Biochemist: The target is a DUF732 domain-containing protein from Hydrogenophaga: MPSRLARLLSIGFLHGVLAASAHSATPEQIEQFGALLKSQVKTTEAIEAVRDAPPGEHARWGEEVCTWVRIGKADFAATQTNLAEFFGDDLSAAIVFAARRVICPELK

The starting design is a 72-residue minibinder: MTPEEEADHNERWDGKEQFFVLIDMLDGATTRRDLLEARSFARAMARRYKNPGFAAALDNLERLVEAHLAEM

Predicted complex (target, then binder):
Amino acid sequence: MPSRLARLLSIGFLHGVLAASAHSATPEQIEQFGALLKSQVKTTEAIEAVRDAPPGEHARWGEEVCTWVRIGKADFAATQTNLAEFFGDDLSAAIVFAARRVICPELK
Amino acid sequence: MTPEEEADHNERWDGKEQFFVLIDMLDGATTRRDLLEARSFARAMARRYKNPGFAAALDNLERLVEAHLAEM
């Protein structure tokens, strides 16, 4: 089982109720990310998943993609494939598309 | 939503959360103990899900943990 501290940190951060942290997207990035994400999703499942999550959670998905690429030394295509197992093809592609443009444009 | 569709959705979203927990553990890791904990977590989570794609995704993260351990 994961440590309770690791779970609490993940859970608390996921709700996005906390104001900006050192690693949080800015309010402008959150807005831009959400708008771009909404423009990219096409399937009913993906549209509903985006609608049902708050903007801070959308941005968190993008930040995790950027972190994975950074620490994993993997490209975005490989990251998109892994995420599709959880998010489905459409939402995974939309998240990666938006993250590359809004959150971590410096990563290849 | 049928009960099967709801269960599948819940498993995928729970798996996503654990995938992100592991990424966060790796991003925050500063000691060998932190990396050993992340490896144990990855191994436990890879066994939790019956979906072979989830296990493969978590195995990729475990390999990343091993690479970081080798650098220490």

Where do they meet?

Structural biologist: The binder's first and third helices lie against a mostly helical site. There the target offers hydrophobic side chains, including Trp61, Trp68, Ile71, Leu83, Phe86 and Phe87, among charged ones such as Glu57, Arg60 and Glu64. All the structures and outcomes I describe are computed predictions, unverified by measurement.

Biochemist: Take the starting design as the reference until something beats it. Does methionine in place of the binder's Phe41 improve or worsen binding?

Structural biologist: Neither; it is predicted to be neutral. Position 41 is on the second helix, and neither side chain makes lasting contact with the target. Phenylalanine stays.

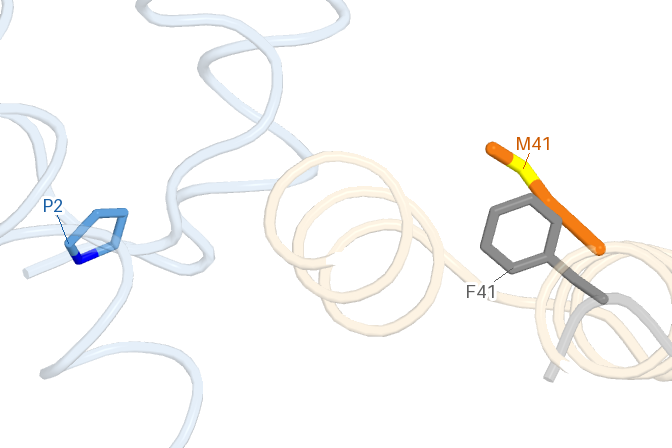
Methionine in place of Phe41, with target Pro2; close-ups show the old side chain gray, the new one orange and target residues blue. The close-ups each come from a single predicted structure, whose polar contacts are dashed; only those that persist from model to model count as bonds in the text.

Biochemist: Is a mutant with histidine in place of Phe19 and asparagine in place of Asp27 a tighter or looser binder?

Structural biologist: Much looser, by prediction. In the reference, these first-helix residues both reach the target, Phe19 at its Leu83 and Phe86, and Asp27 at its Thr67. The mutant cannot be placed reliably, so its contacts offer no explanation, and I can't separate the two mutations.

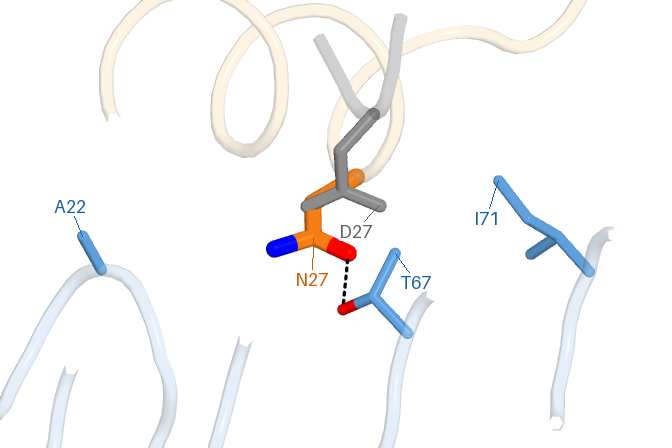
Asparagine in place of Asp27, with target Thr67 and Ile71.

Biochemist: With tryptophan in place of Phe41, does the binder retain, exceed or fall short of the reference's binding?

Structural biologist: It is expected to retain it. The larger ring also finds no stable contact with the target, so the reference is unchanged.

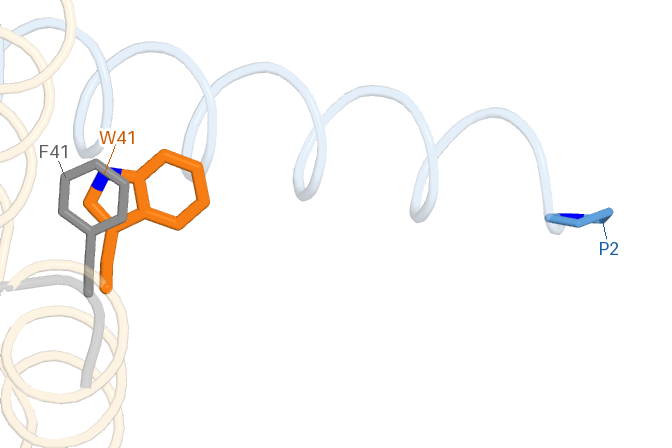
Tryptophan in place of Phe41, with target Pro2.

Biochemist: Suppose I order leucine in place of both Phe19 and Phe41. Is binding better or worse?

Structural biologist: Worse; predicted binding drops. Leu19 keeps target Phe86 but trades Leu83 for Trp68, while Leu41 stays out of the interface. The binder shifts, and its Trp13 loses target Ala49, Trp61 and Phe87. I suspect position 19, given the tolerance at 41, but neither leucine is tested alone.

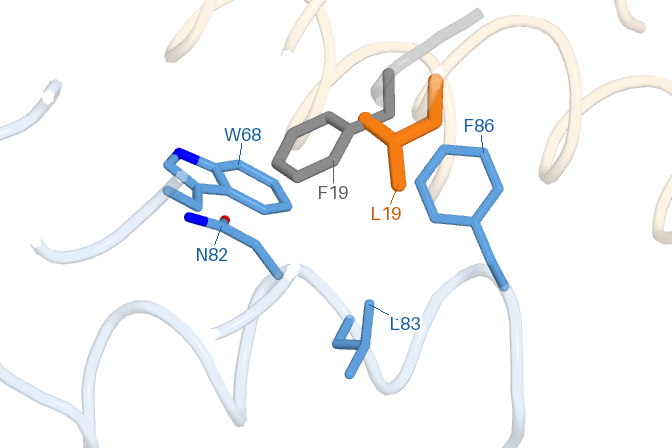
Leucine in place of Phe19, with target Trp68, Leu83 and Phe86.

Biochemist: What happens to binding with alanine in place of Lys16?

Structural biologist: It improves in the model, making this the new reference. On the first helix, lysine forms a salt bridge with target Glu57 but also sits near the target's positive Arg60. Alanine gives up both and still rests against target Phe86 and Phe87. The binder resettles, its Trp13 gaining target Leu91 and its Leu26 leaving target Ile71. Relief from repulsion or crowding may outweigh the lost bridge.

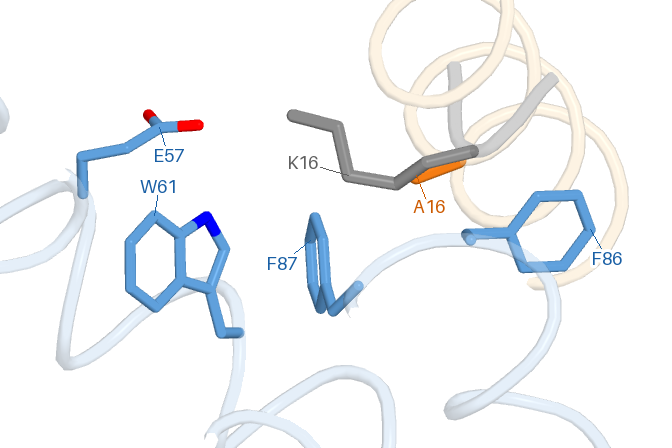
Alanine in place of Lys16, with target Glu57, Phe86 and Phe87.

Biochemist: Do valine in place of Phe54 and glutamine in place of Ala57 together improve or worsen binding?

Structural biologist: They are predicted to improve it, and both join the reference. On the third helix, the smaller Val54 keeps contact with target Phe86. Where alanine meets only target Asn82, glutamine also reaches Glu85 and Phe86, and the pose adjusts. A longer polar side chain plausibly suits that partly polar surface, though either mutation could supply the gain.

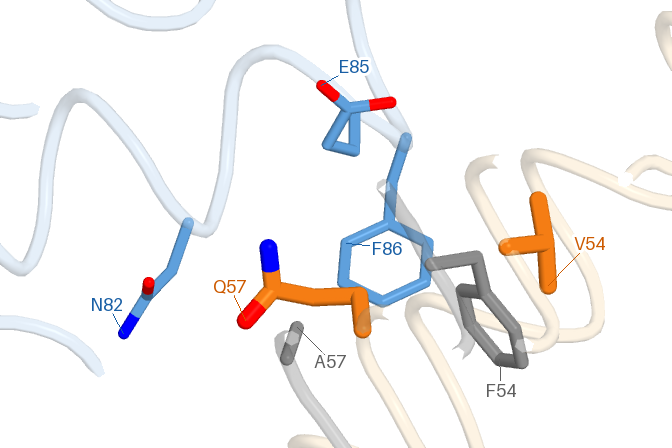
Valine in place of Phe54 and glutamine in place of Ala57, with target Asn82, Glu85 and Phe86.

Biochemist: Does arginine in place of Phe20 give a tighter or looser binder?

Structural biologist: A far looser one, as modelled. From the first helix, the phenyl ring nestles among target Arg60, Trp61, Glu64, Leu83 and Phe87. In a shifted pose, arginine keeps Glu64 and pairs with target Glu57, but brings its charge near Arg60. That salt bridge apparently cannot repay the lost hydrophobic packing.

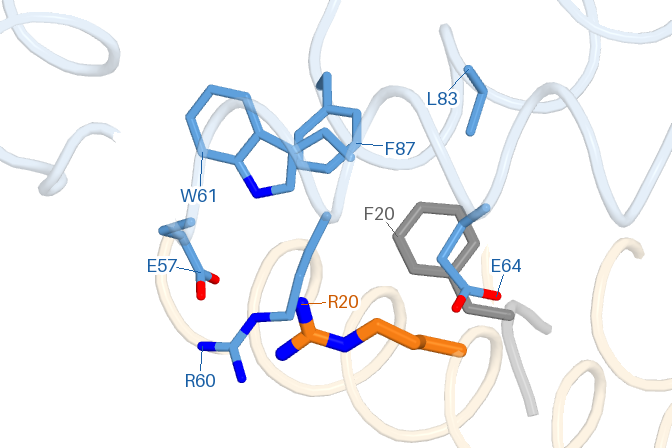
Arginine in place of Phe20, with target Glu57, Arg60, Trp61 and Glu64.

Biochemist: Does arginine in place of Asp24 retain, exceed or fall short of the reference's affinity?

Structural biologist: It retains it, according to the prediction. This first-helix aspartate lies near the target's similarly negative Glu64, and arginine turns that into a salt bridge. The contacts look better and don't explain the neutral result. Aspartate stays.

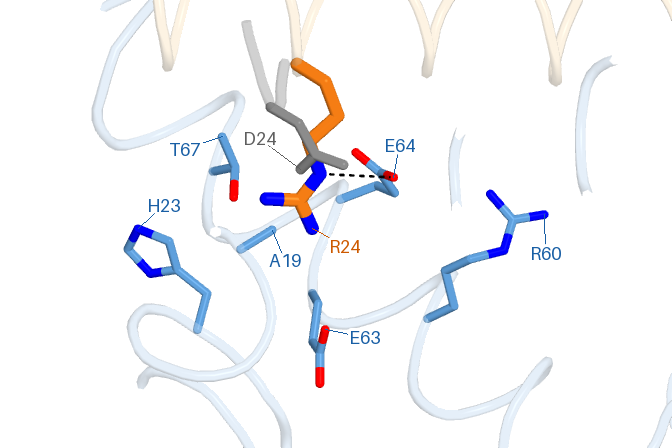
Arginine in place of Asp24, with target Arg60, Glu64 and Thr67.

Biochemist: Would a mutant with glutamate in place of Leu26 and asparagine in place of Leu58 bind better or worse?

Structural biologist: Far worse, the model suggests. Leu26, on the first helix, leans on target Trp68, while Leu58, on the third, has no consistent target partner. No dependable pose emerges for the mutant. Polar replacements could spoil the interface, the binder's own packing, or both.

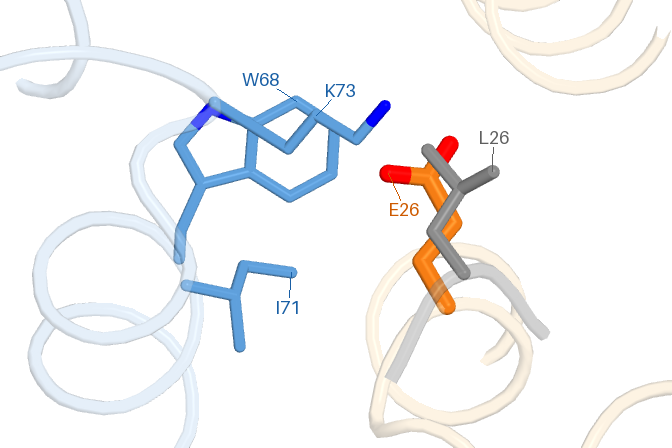
Glutamate in place of Leu26, with target Trp68, Ile71 and Lys73.

Biochemist: What happens with arginine in place of both Asp24 and Gln57?

Structural biologist: Predicted binding gets weaker. Arg24 again pairs with target Glu64, and Arg57 keeps glutamine's neighbours while hydrogen bonding to target Asn82. The binder moves, bringing its Ile23 and Leu26 onto target Ile71 but taking its Leu61 off target Trp68. Since Arg24 alone is neutral, the cost probably comes from Arg57 or the combination.

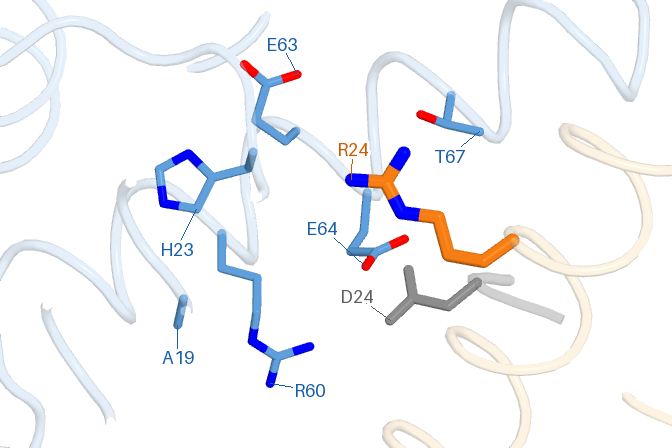
Arginine in place of Asp24, with target Arg60, Glu63 and Glu64.

Biochemist: Does glycine in place of Leu26 improve or worsen binding?

Structural biologist: It worsens it sharply in the prediction. Glycine has no side chain to replace leucine's contact with target Trp68, and it tends to destabilize helices. Either could matter, but the mutant's placement is too uncertain to tell.

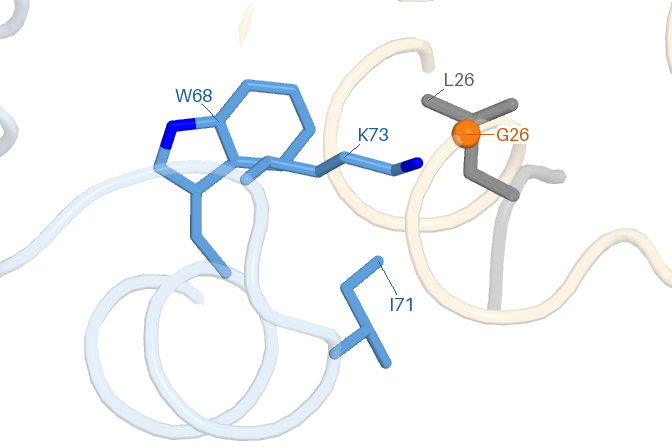
Glycine in place of Leu26, laid onto the reference pose, with target Trp68, Ile71 and Lys73.

Biochemist: Is binding tighter or looser with histidine in place of Glu17 and valine in place of Phe20?

Structural biologist: It is computed to be much looser. Glu17, on the first helix, forms a salt bridge with target Arg60, although it also lies near target Glu57. Histidine lacks that negative charge, and valine has much less reach than Phe20. Both losses could contribute, but there is no trustworthy pose to check.

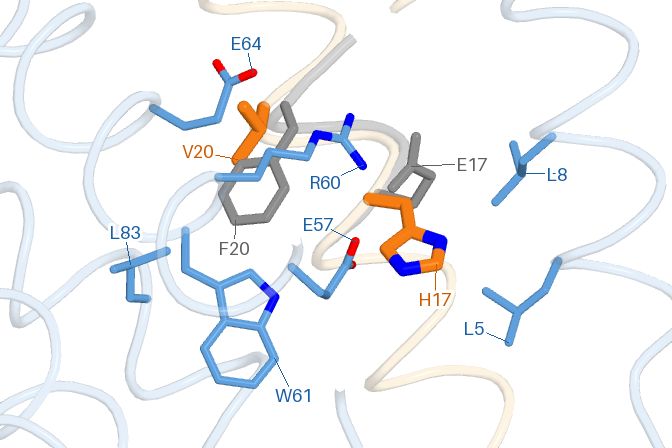
Histidine in place of Glu17 and valine in place of Phe20, laid onto the reference pose, with target Glu57, Arg60 and Trp61.

Biochemist: Does leucine in place of Phe20 match, exceed or fall short of the reference?

Structural biologist: Its predicted binding falls short. The binder shifts, and leucine touches target Arg60 and Glu64 but misses Trp61, Leu83 and Phe87. Hydrophobicity alone seems insufficient without the ring's size and shape.

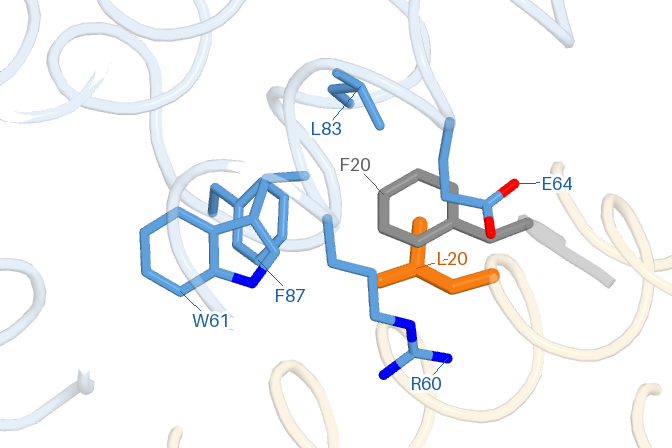
Leucine in place of Phe20, with target Arg60, Trp61, Glu64, Leu83 and Phe87.

Biochemist: If I order isoleucine in place of Leu26, should I expect better or worse binding?

Structural biologist: Far better by prediction, and this becomes the reference. Leucine contacts target Trp68, whereas isoleucine sits against target Ile71. The pose changes so that the binder's Leu64 also meets target Ile71 and Gly72. The two side chains are isomers, so branching nearer the backbone probably lets both helices fit this patch more closely.

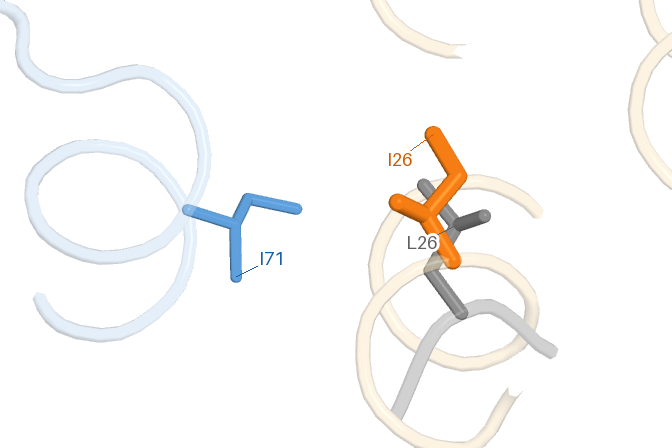
Isoleucine in place of Leu26, with target Ile71 and the old binder laid onto the new pose.

Biochemist: What happens with serine in place of Ile26 and alanine in place of Gly53?

Structural biologist: Modelled binding gets much weaker. Serine only grazes target Trp68 and Ile71, and the binder's Leu64 loses target Ile71 and Gly72. New contacts from binder Phe19 and Ile23 apparently don't compensate. Position 53, on the third helix, just brushes target Glu85 either way. Lost packing at 26 is a plausible cause, though this pair doesn't isolate it.

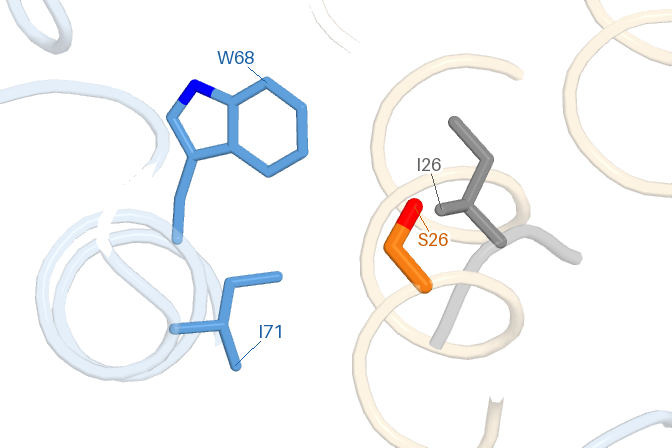
Serine in place of Ile26, with target Trp68 and Ile71.

Biochemist: Does histidine in place of Phe20 improve or worsen binding?

Structural biologist: It is predicted to worsen it greatly. In this reference, phenylalanine lies against target Glu64, Leu83 and Phe87. Histidine instead contacts and hydrogen bonds to target Arg60. A smaller, more polar ring appears to be a poor match for the hydrophobic surface.

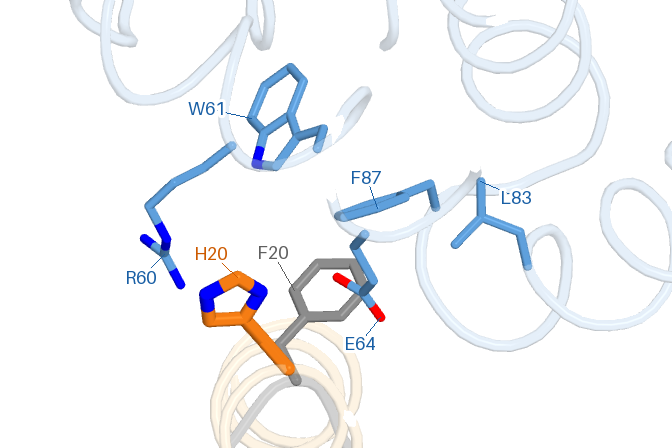
Histidine in place of Phe20, with target Arg60, Glu64, Leu83 and Phe87.

Biochemist: Is the mutant with glutamate in place of Asp27 tighter or looser than the reference?

Structural biologist: Looser, in the model. Aspartate fits against target Thr67 and Ile71, while glutamate keeps only Thr67. The charge is the same, so the extra length is the likely problem.

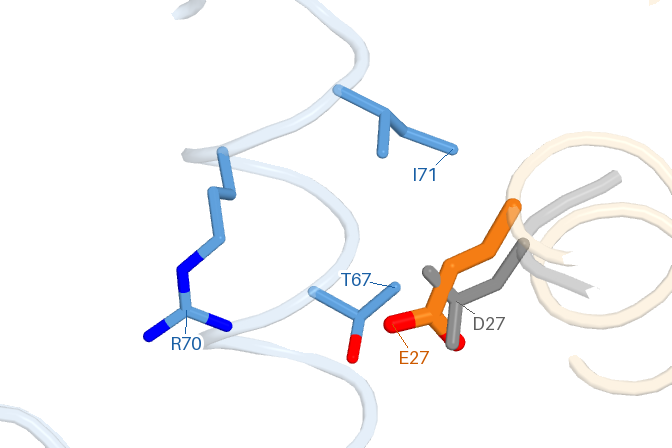
Glutamate in place of Asp27, with target Thr67, Arg70 and Ile71.

Biochemist: Does asparagine in place of Ile23 retain, exceed or fall short of the reference's binding?

Structural biologist: It is expected to fall far short. Ile23, on the first helix, spans target Thr67, Trp68 and Ile71. Asparagine keeps Trp68 and hydrogen bonds to target Lys73. As the binder shifts, its Phe20 gains target Trp68, but its Ile26 and Asp27 lose their packing. A branched hydrophobic residue here probably helps seat its neighbours.

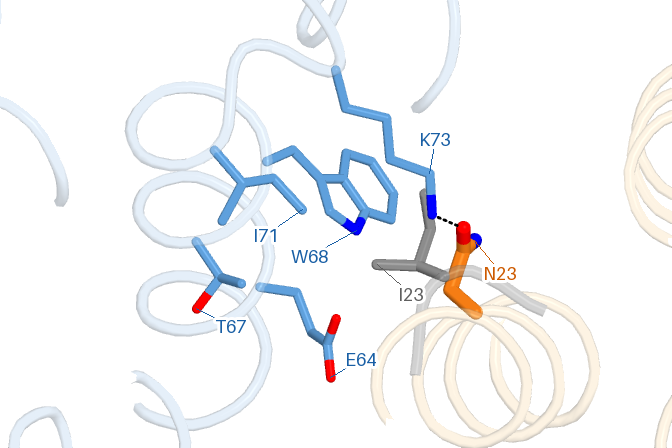
Asparagine in place of Ile23, with target Thr67, Trp68, Ile71 and Lys73.

Biochemist: Which design ranks highest overall?

Structural biologist: The one with alanine in place of Lys16, isoleucine in place of Leu26, valine in place of Phe54 and glutamine in place of Ala57. It has a confidently modelled interface and is predicted to bind far better than the start.

Its sequence is: MTPEEEADHNERWDGAEQFFVLIDMIDGATTRRDLLEARSFARAMARRYKNPGVAAQLDNLERLVEAHLAEM

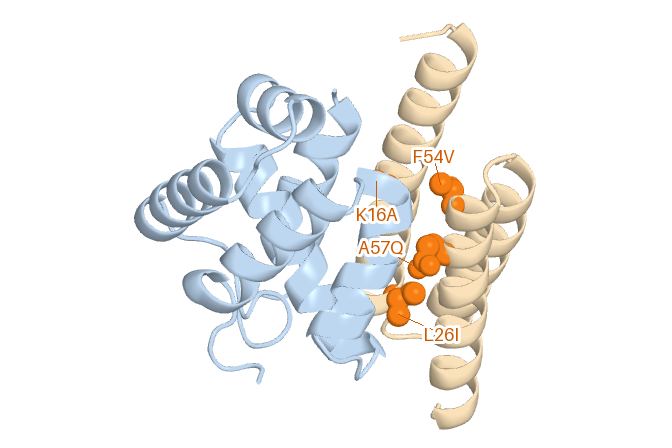
The final complex, with the target pale blue, the binder pale orange and side chains that differ from the start as orange spheres.

Biochemist: So what does this target want from a binder?

Structural biologist: The predictions favor a closely fitted hydrophobic face on the first helix. That means phenylalanine at 20 against target Leu83 and Phe87, and isoleucines at 23 and 26 around target Ile71. The binder's aromatic Trp13 and Phe19 extend that face, with small alanine preferred to lysine at 16, short aspartate to glutamate at 27, and Glu17 pairing with target Arg60.

On the third helix, they favor valine at 54 together with glutamine at 57 near target Phe86, while binder Leu64 covers target Ile71 and Gly72. Binder positions 24 and 41 tolerate the single mutations tried.

They disfavor smaller or polar residues at 20, 23 and 26, and arginines at 24 and 57 together. Above all, they argue against giving up well-fitted hydrophobic packing for a new salt bridge or hydrogen bond.